Engineer: The target is a bacterial DUF4365 domain-containing protein. Its site spans strands and neighboring loops rich in aromatic residues, asparagines and lysines.

The target sequence: MNNNWSKLSHLQLGKYGEYFAKMEFTKAGFDVYTSEVDDKGIDFVIRKNDSEHYDVQVKSVRNYNYVFMRKEVFHLKENMLLALIIFEEDALPTLCLVPSLEWSIMEHKFFCDNDYKNKKSKPEWGLKLNKNNAKEFKGIYEFNKQIKTFN

The starting design, a 68-residue minibinder: MVFDVKKVVELVLADKFEEAKEILLEAAEKLGIEDPDPEIATELFSIIFENGDDYQEIYDAYIEAIKQ

Backbone model:
Amino acid sequence: MNNNWSKLSHLQLGKYGEYFAKMEFTKAGFDVYTSEVDDKGIDFVIRKNDSEHYDVQVKSVRNYNYVFMRKEVFHLKENMLLALIIFEEDALPTLCLVPSLEWSIMEHKFFCDNDYKNKKSKPEWGLKLNKNNAKEFKGIYEFNKQIKTFN
Amino acid sequence: MVFDVKKVVELVLADKFEEAKEILLEAAEKLGIEDPDPEIATELFSIIFENGDDYQEIYDAYIEAIKQ
Repeated sequence: MNNNWSKLSHLQLGKYGEYFAKMEFTKAGFDVYTSEVDDKGIDFVIRKNDSEHYDVQVKSVRNYNYVFMRKEVFHLKENMLLALIIFEEDALPTLCLVPSLEWSIMEHKFFCDNDYKNKKSKPEWGLKLNKNNAKEFKGIYEFNKQIKTFN
Repeated sequence: MVFDVKKVVELVLADKFEEAKEILLEAAEKLGIEDPDPEIATELFSIIFENGDDYQEIYDAYIEAIKQ
């Protein structure tokens, strides 16, 4: 199987990551719903059995990098999730699942709150991945581990 | 140059992504790019992590990307 992620543009990688996340949720037994209405910032909705629906925003990252979601569309609530796909050359993608409420924790080594007052950047929730924290991050937020805590 | 590449590289390698992103977005504005895609900045961070010593290549990659 060809895993040459460096050949894809960031838009193509983002699109592939969205498909990958949907397939992995389906494989795990979730129903996946794509809205026909423009739900700004929400890529798809999931449900398992008769559970509540969860809004999912997908982000794709090459190796280790800064990942961000605009506060305008990524709300900190019980049913908002980040699906993060980590692409490493010549490897299968790694899927992590991060509840949005993780950003409400005041002291955290991965997450940050950037308001950018009087700057060009818009307010965002940040995720700082690097070589030193990536193994721990993956161990906590690995997809199969995280879905056991949902309905 | 429209931005200080060495400064951006130093910020990125120090995990000061917010400051680096702001510098890059200000540079895009100076070049007349309306509403630049901020993810182009984080794509540049990937290039910096792979080859942080070639300042001219890093600069040219950003300029090419934001003008598309």

Analyst: All the structures and outcomes here are model predictions, untested by experiment. Each round mutates the running best, initially this starting design, and is compared with it.

Engineer: The first round changes the binder's E to I at position 29, T to S at 42, F to W at 45 and S to D at 46. In helix 2, E29 forms a salt bridge with target K120. In helix 3, T42 lies against target Y66 and F68, F45 grazes target N65 and Y66, and both S46 and the T42 backbone hydrogen-bond to that N65. What happens?

Analyst: The variant ranks far lower, with no reliable binding pose. Losing the salt bridge or adding bulk could contribute, but the mutations cannot be separated.

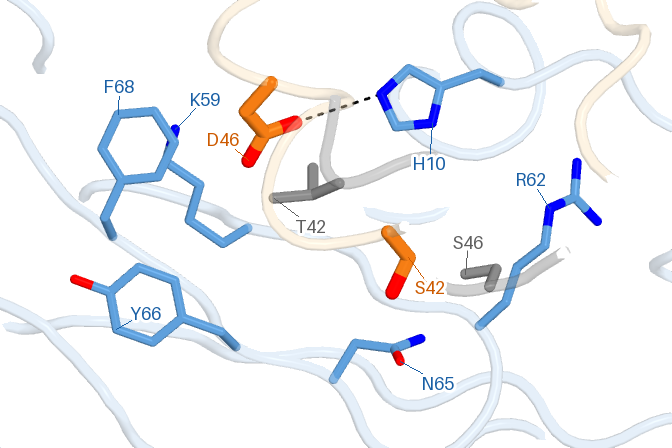
T to S at 42 and S to D at 46 near target N65, Y66 and F68, with old side chains gray, new ones orange and target residues blue. Each close-up shows one of several predicted models, with close polar atoms joined by dashes; the text counts only contacts that most of the models share.

Engineer: What about E to K at position 43? This helix 3 glutamate touches target H10 and pairs with target R62.

Analyst: It underperforms badly in silico and cannot be placed with confidence. Lysine probably turns attraction to the arginine into repulsion.

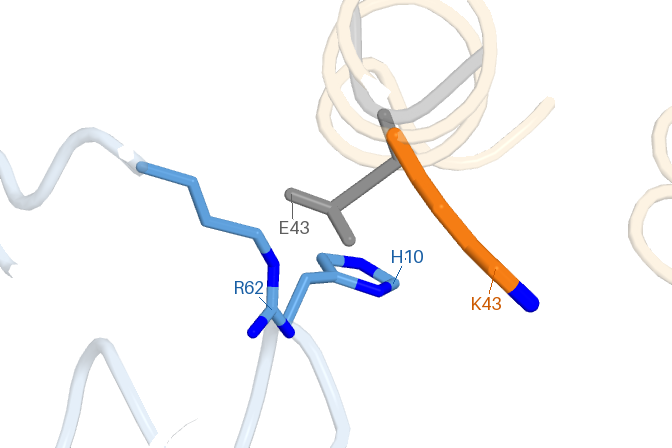
E to K at 43, overlaid on the earlier pose beside target H10 and R62.

Engineer: Next come D to G at position 15, K to I at 21, E to D at 26 and T to V at 42. Loop residue D15 hydrogen-bonds to target K128 and N130, K21 pairs with target E124, E26 skims target K120, and T42 meets target N65, Y66 and F68.

Analyst: This ranks higher and becomes the running best. The pose shifts: I21 rests on target Y66 and Y116, while D26 and E22 form salt bridges with target K119. V42 keeps the backbone bond to target N65 and the packing on target F68, and G15 makes little contact. Binder E18 leaves target N114 and Y116 to lie against C112 and K128. Covering the tyrosines with a hydrophobic side chain may help, though no single mutation can take the credit.

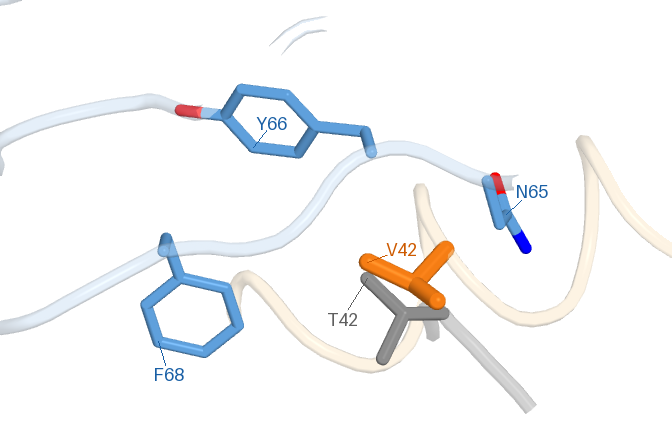
T to V at 42, with target N65, Y66 and F68.

Engineer: Now take F to L at position 17, D to G at 26, D to E at 35 and F to A at 49. On the target, F17 in helix 2 contacts Y66, K128 and N130, D26 pairs with K119, D35 touches S121, and F49 meets N65.

Analyst: The combination comes out far behind in the prediction, without a dependable pose. Removing two aromatic rings and a salt bridge together plausibly strips away too much interface.

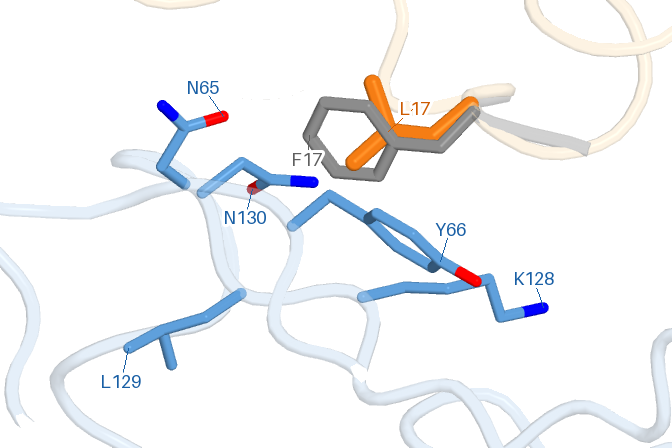
F to L at 17, overlaid on the earlier pose near target Y66, K128 and N130.

Engineer: And E to Q at position 39, where helix 3 leans on target F68?

Analyst: It ranks about the same, so E39 stays. Glutamine only brushes the ring, and the negative charge seems dispensable here.

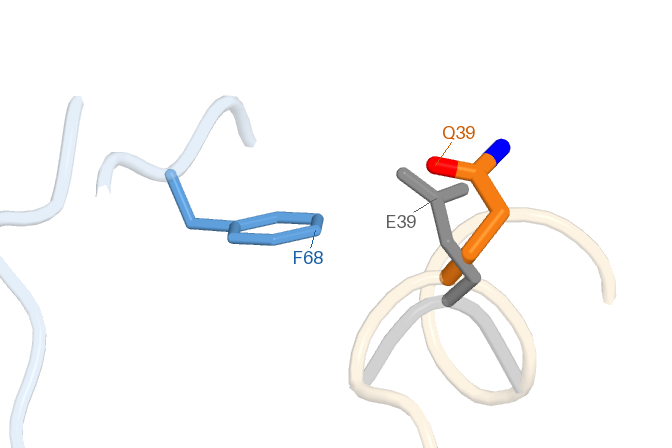
E to Q at 39, beside target F68.

Engineer: How does D to S at position 35 fare? That loop aspartate sits against target S121.

Analyst: It outperforms the running best in silico and is carried forward. Serine contacts target K120 instead. A small, neutral side chain may fit more comfortably where the two loops meet.

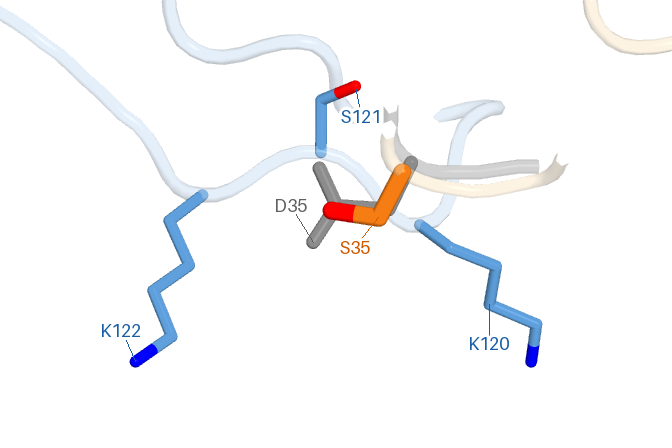
D to S at 35, with target K120, S121 and K122.

Engineer: Next is V to S at position 42. Valine touches target F68, and its backbone bonds to target N65.

Analyst: That ranks much lower. The backbone bond survives, but the ring contact disappears. Valine and the original threonine both offer a methyl group to that ring, so serine probably lacks the necessary nonpolar surface.

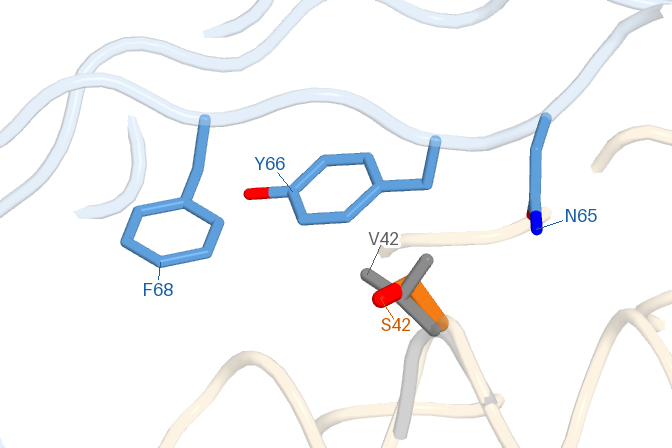
V to S at 42, with target N65, Y66 and F68.

Engineer: What of E to D at position 39, the glutamate against target F68?

Analyst: It comes out far behind in the prediction. Aspartate still meets the ring, so the contacts do not explain the drop. Since glutamine is tolerated, length may matter more than charge.

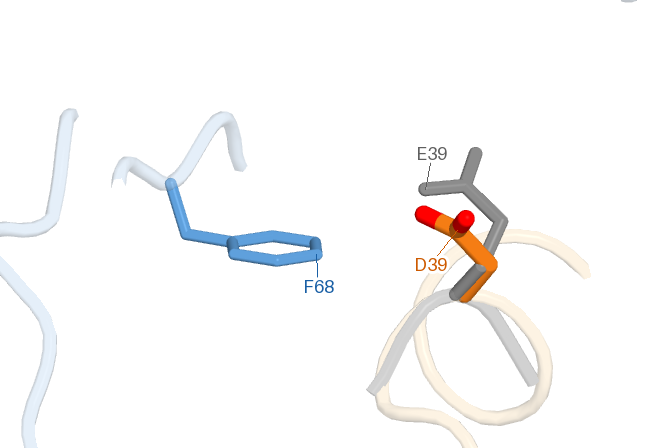
E to D at 39, beside target F68.

Engineer: This round combines F to M at position 17, E to V at 34, V to A at 42 and S to T at 46. F17 contacts target Y66, K128 and N130, and loop residue E34 touches target K120. V42 meets target F68 and, like S46, bonds to target N65.

Analyst: The design underperforms heavily in silico, and its placement is uncertain. Reduced packing on the target's aromatic residues is one possible cause.

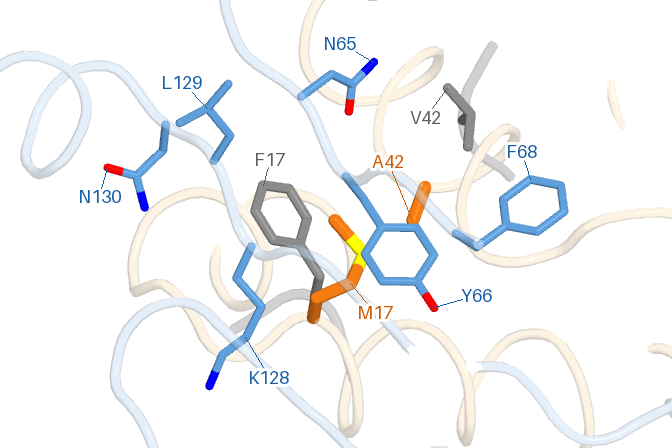
F to M at 17 and V to A at 42, overlaid on the earlier pose near target Y66, F68 and K128.

Engineer: Consider G to D at position 15, F to W at 17, D to E at 26 and V to T at 42. G15 grazes target K128 and N130, while F17 rests on both and on target Y66. D26 pairs with target K119, and V42 meets target N65 and F68.

Analyst: It ranks far lower, and no convincing pose emerges. Tryptophan may be too large, but the other three mutations restore starting residues that might not suit the shifted pose.

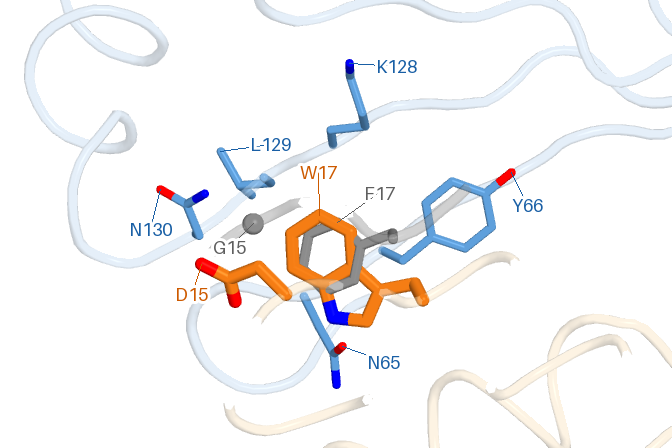
F to W at 17 and G to D at 15, with target Y66, K128 and N130.

Engineer: Then come F to I at position 17, V to A at 42, E to V at 43 and F to Y at 49. F17 and V42 have those same contacts, E43 now just brushes target H10, and F49 lies against target N65.

Analyst: This set falls far behind in the prediction, leaving no trustworthy contacts to read. Smaller side chains at 17 and 42 may leave gaps, though neither mutation is isolated.

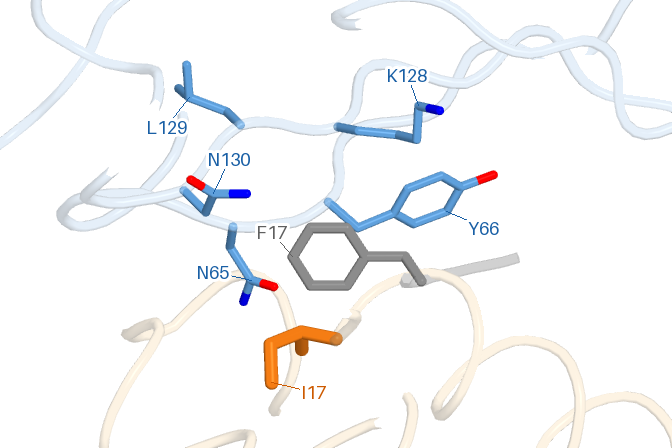
F to I at 17, overlaid on the earlier pose near target Y66, K128 and N130.

Engineer: What about L to V at position 25, where helix 2 touches target Y116 and K119?

Analyst: The two designs rank about level, and L25 remains. Valine scarcely reaches those residues or target S121, suggesting that close packing here is not essential.

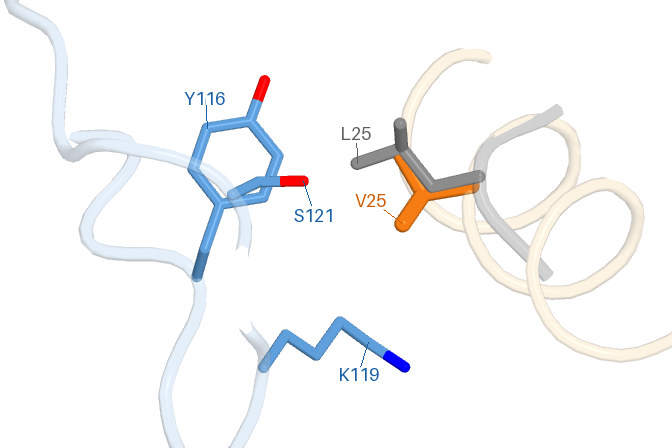
L to V at 25, with target Y116, K119 and S121.

Engineer: And F to D at position 45? In the running best, that ring rests against target Y66.

Analyst: It underperforms by a wide margin in silico, with no reliable pose. The likely cost is trading aromatic packing for a charge that is unfavorable to bury. Aspartate may also destabilize helix 3.

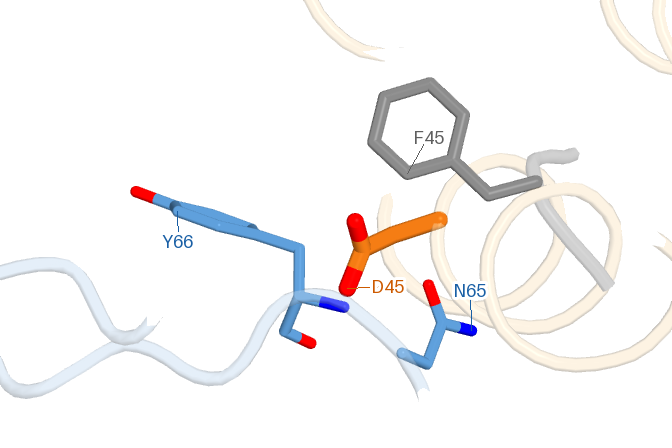
F to D at 45, overlaid on the earlier pose beside target N65 and Y66.

Engineer: How about F to Y at position 17, the ring against target Y66, K128 and N130?

Analyst: It comes out ahead in the prediction and becomes the running best. Tyrosine contacts target N65, Y66, K128 and L129, and hydrogen-bonds to the backbone of that leucine. It seems to preserve the ring's fit while its hydroxyl adds a polar anchor.

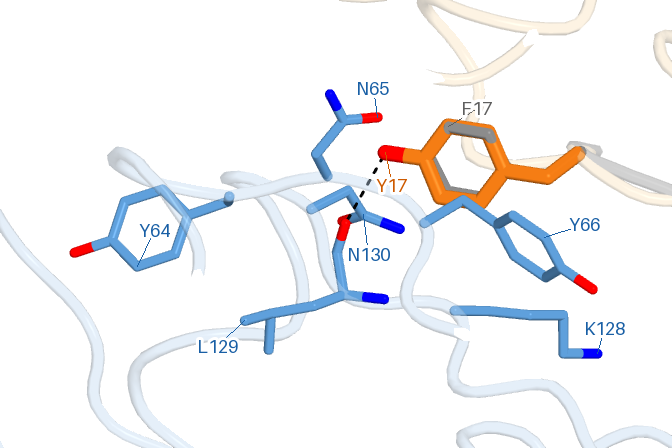
F to Y at 17, with target N65, Y66, K128 and L129.

Engineer: Next is S to D at position 35, where serine touches target K120.

Analyst: That ranks lower, so serine stays. Aspartate only skims target R70, K120, S121 and K122. It forms no salt bridge despite the positive neighbors, so its charge apparently earns little.

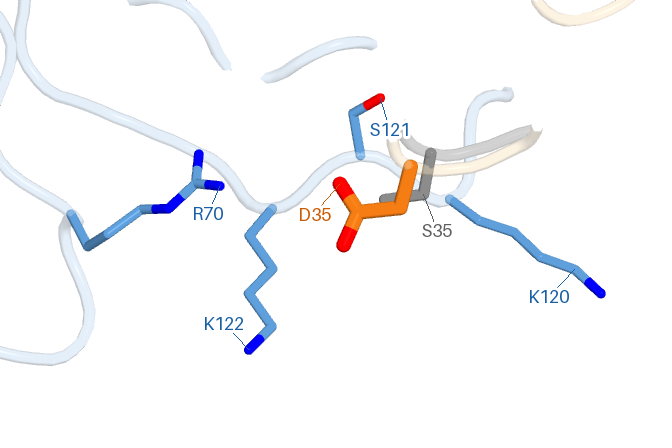
S to D at 35, with target R70, K120, S121 and K122.

Engineer: What does L to I at position 25 do? Leucine lies against target Y116 and K119.

Analyst: The ranking is essentially unchanged, and leucine is kept. Isoleucine holds both contacts, consistent with a position that accepts several aliphatic shapes.

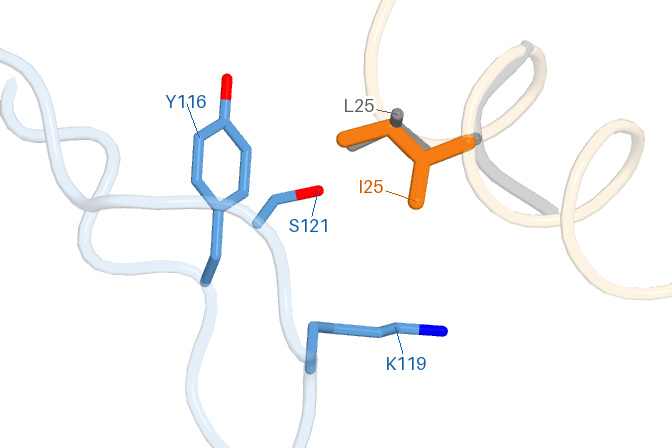
L to I at 25, with target Y116, K119 and S121.

Engineer: And P to A at position 36, a loop residue in faint contact with target S121?

Analyst: It underperforms in silico. Alanine makes the same faint contact, while binder E34 gains a salt bridge to target K120 and binder V42 gains packing on target Y66. Those gains do not account for the result. Perhaps proline's rigidity helps shape the loop.

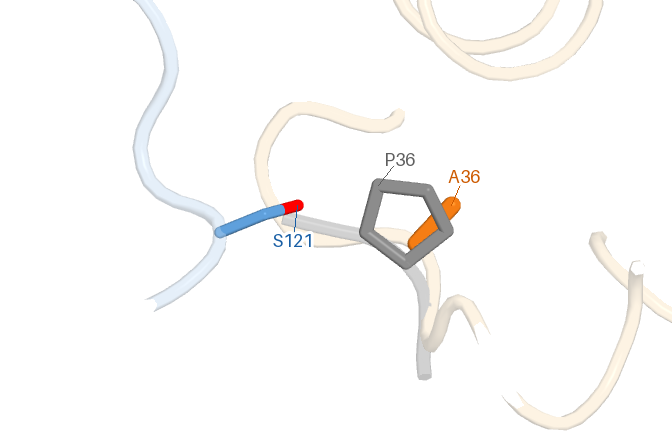
P to A at 36, beside target S121.

Engineer: What happens with S to D at position 46, which hydrogen-bonds to target N65?

Analyst: It comes out behind in the prediction. Aspartate keeps the bond, but binder E18 loses its packing against target K128. The added charge or size may subtly alter how the binder sits.

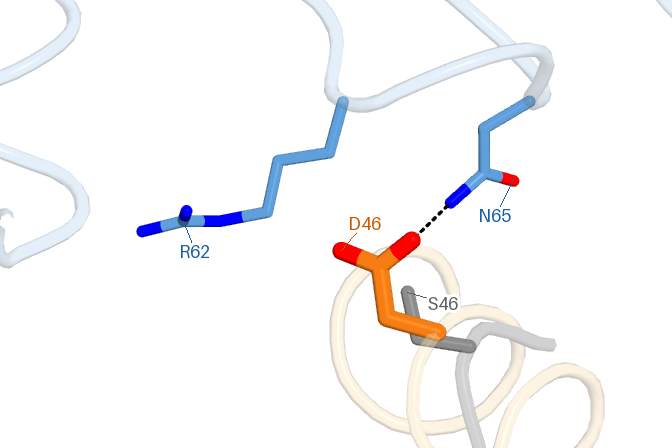
S to D at 46, with target R62 and N65.

Engineer: Which design is best overall?

Analyst: The one from round 14, which ranks far higher than the start and has a confidently predicted interface. It carries D to G at position 15, F to Y at 17, K to I at 21, E to D at 26, D to S at 35 and T to V at 42.

Its sequence: MVFDVKKVVELVLAGKYEEAIEILLDAAEKLGIESPDPEIAVELFSIIFENGDDYQEIYDAYIEAIKQ

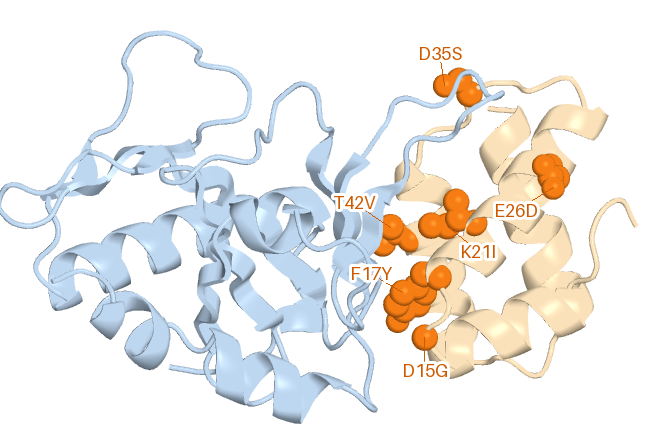
The whole final complex, with the target pale blue, the binder pale orange and side chains that differ from the start as orange spheres.

Engineer: So what does this target want from a binder?

Analyst: The predictions favor nonpolar cover for its aromatic residues, bordered by polar contacts. Binder Y17, I21 and F45 gather around target Y66, with Y17 also bonding to the target backbone. Binder P38, E39 and V42 cover target F68, while S46 and F49 meet target N65. Acidic residues pair with target lysines: E18 with K128, and D26 and E29 with K119.

Single mutations give the clearest support for tyrosine at 17, serine at 35, proline at 36, valine over serine at 42 and phenylalanine over aspartate at 45. Position 25 accepts leucine, isoleucine or valine, and 39 accepts glutamate or glutamine. The predictions disfavor lysine at 43, at least in the starting pose, and aspartate at 35, 39, 45 or 46, even though the site is rich in positive charge.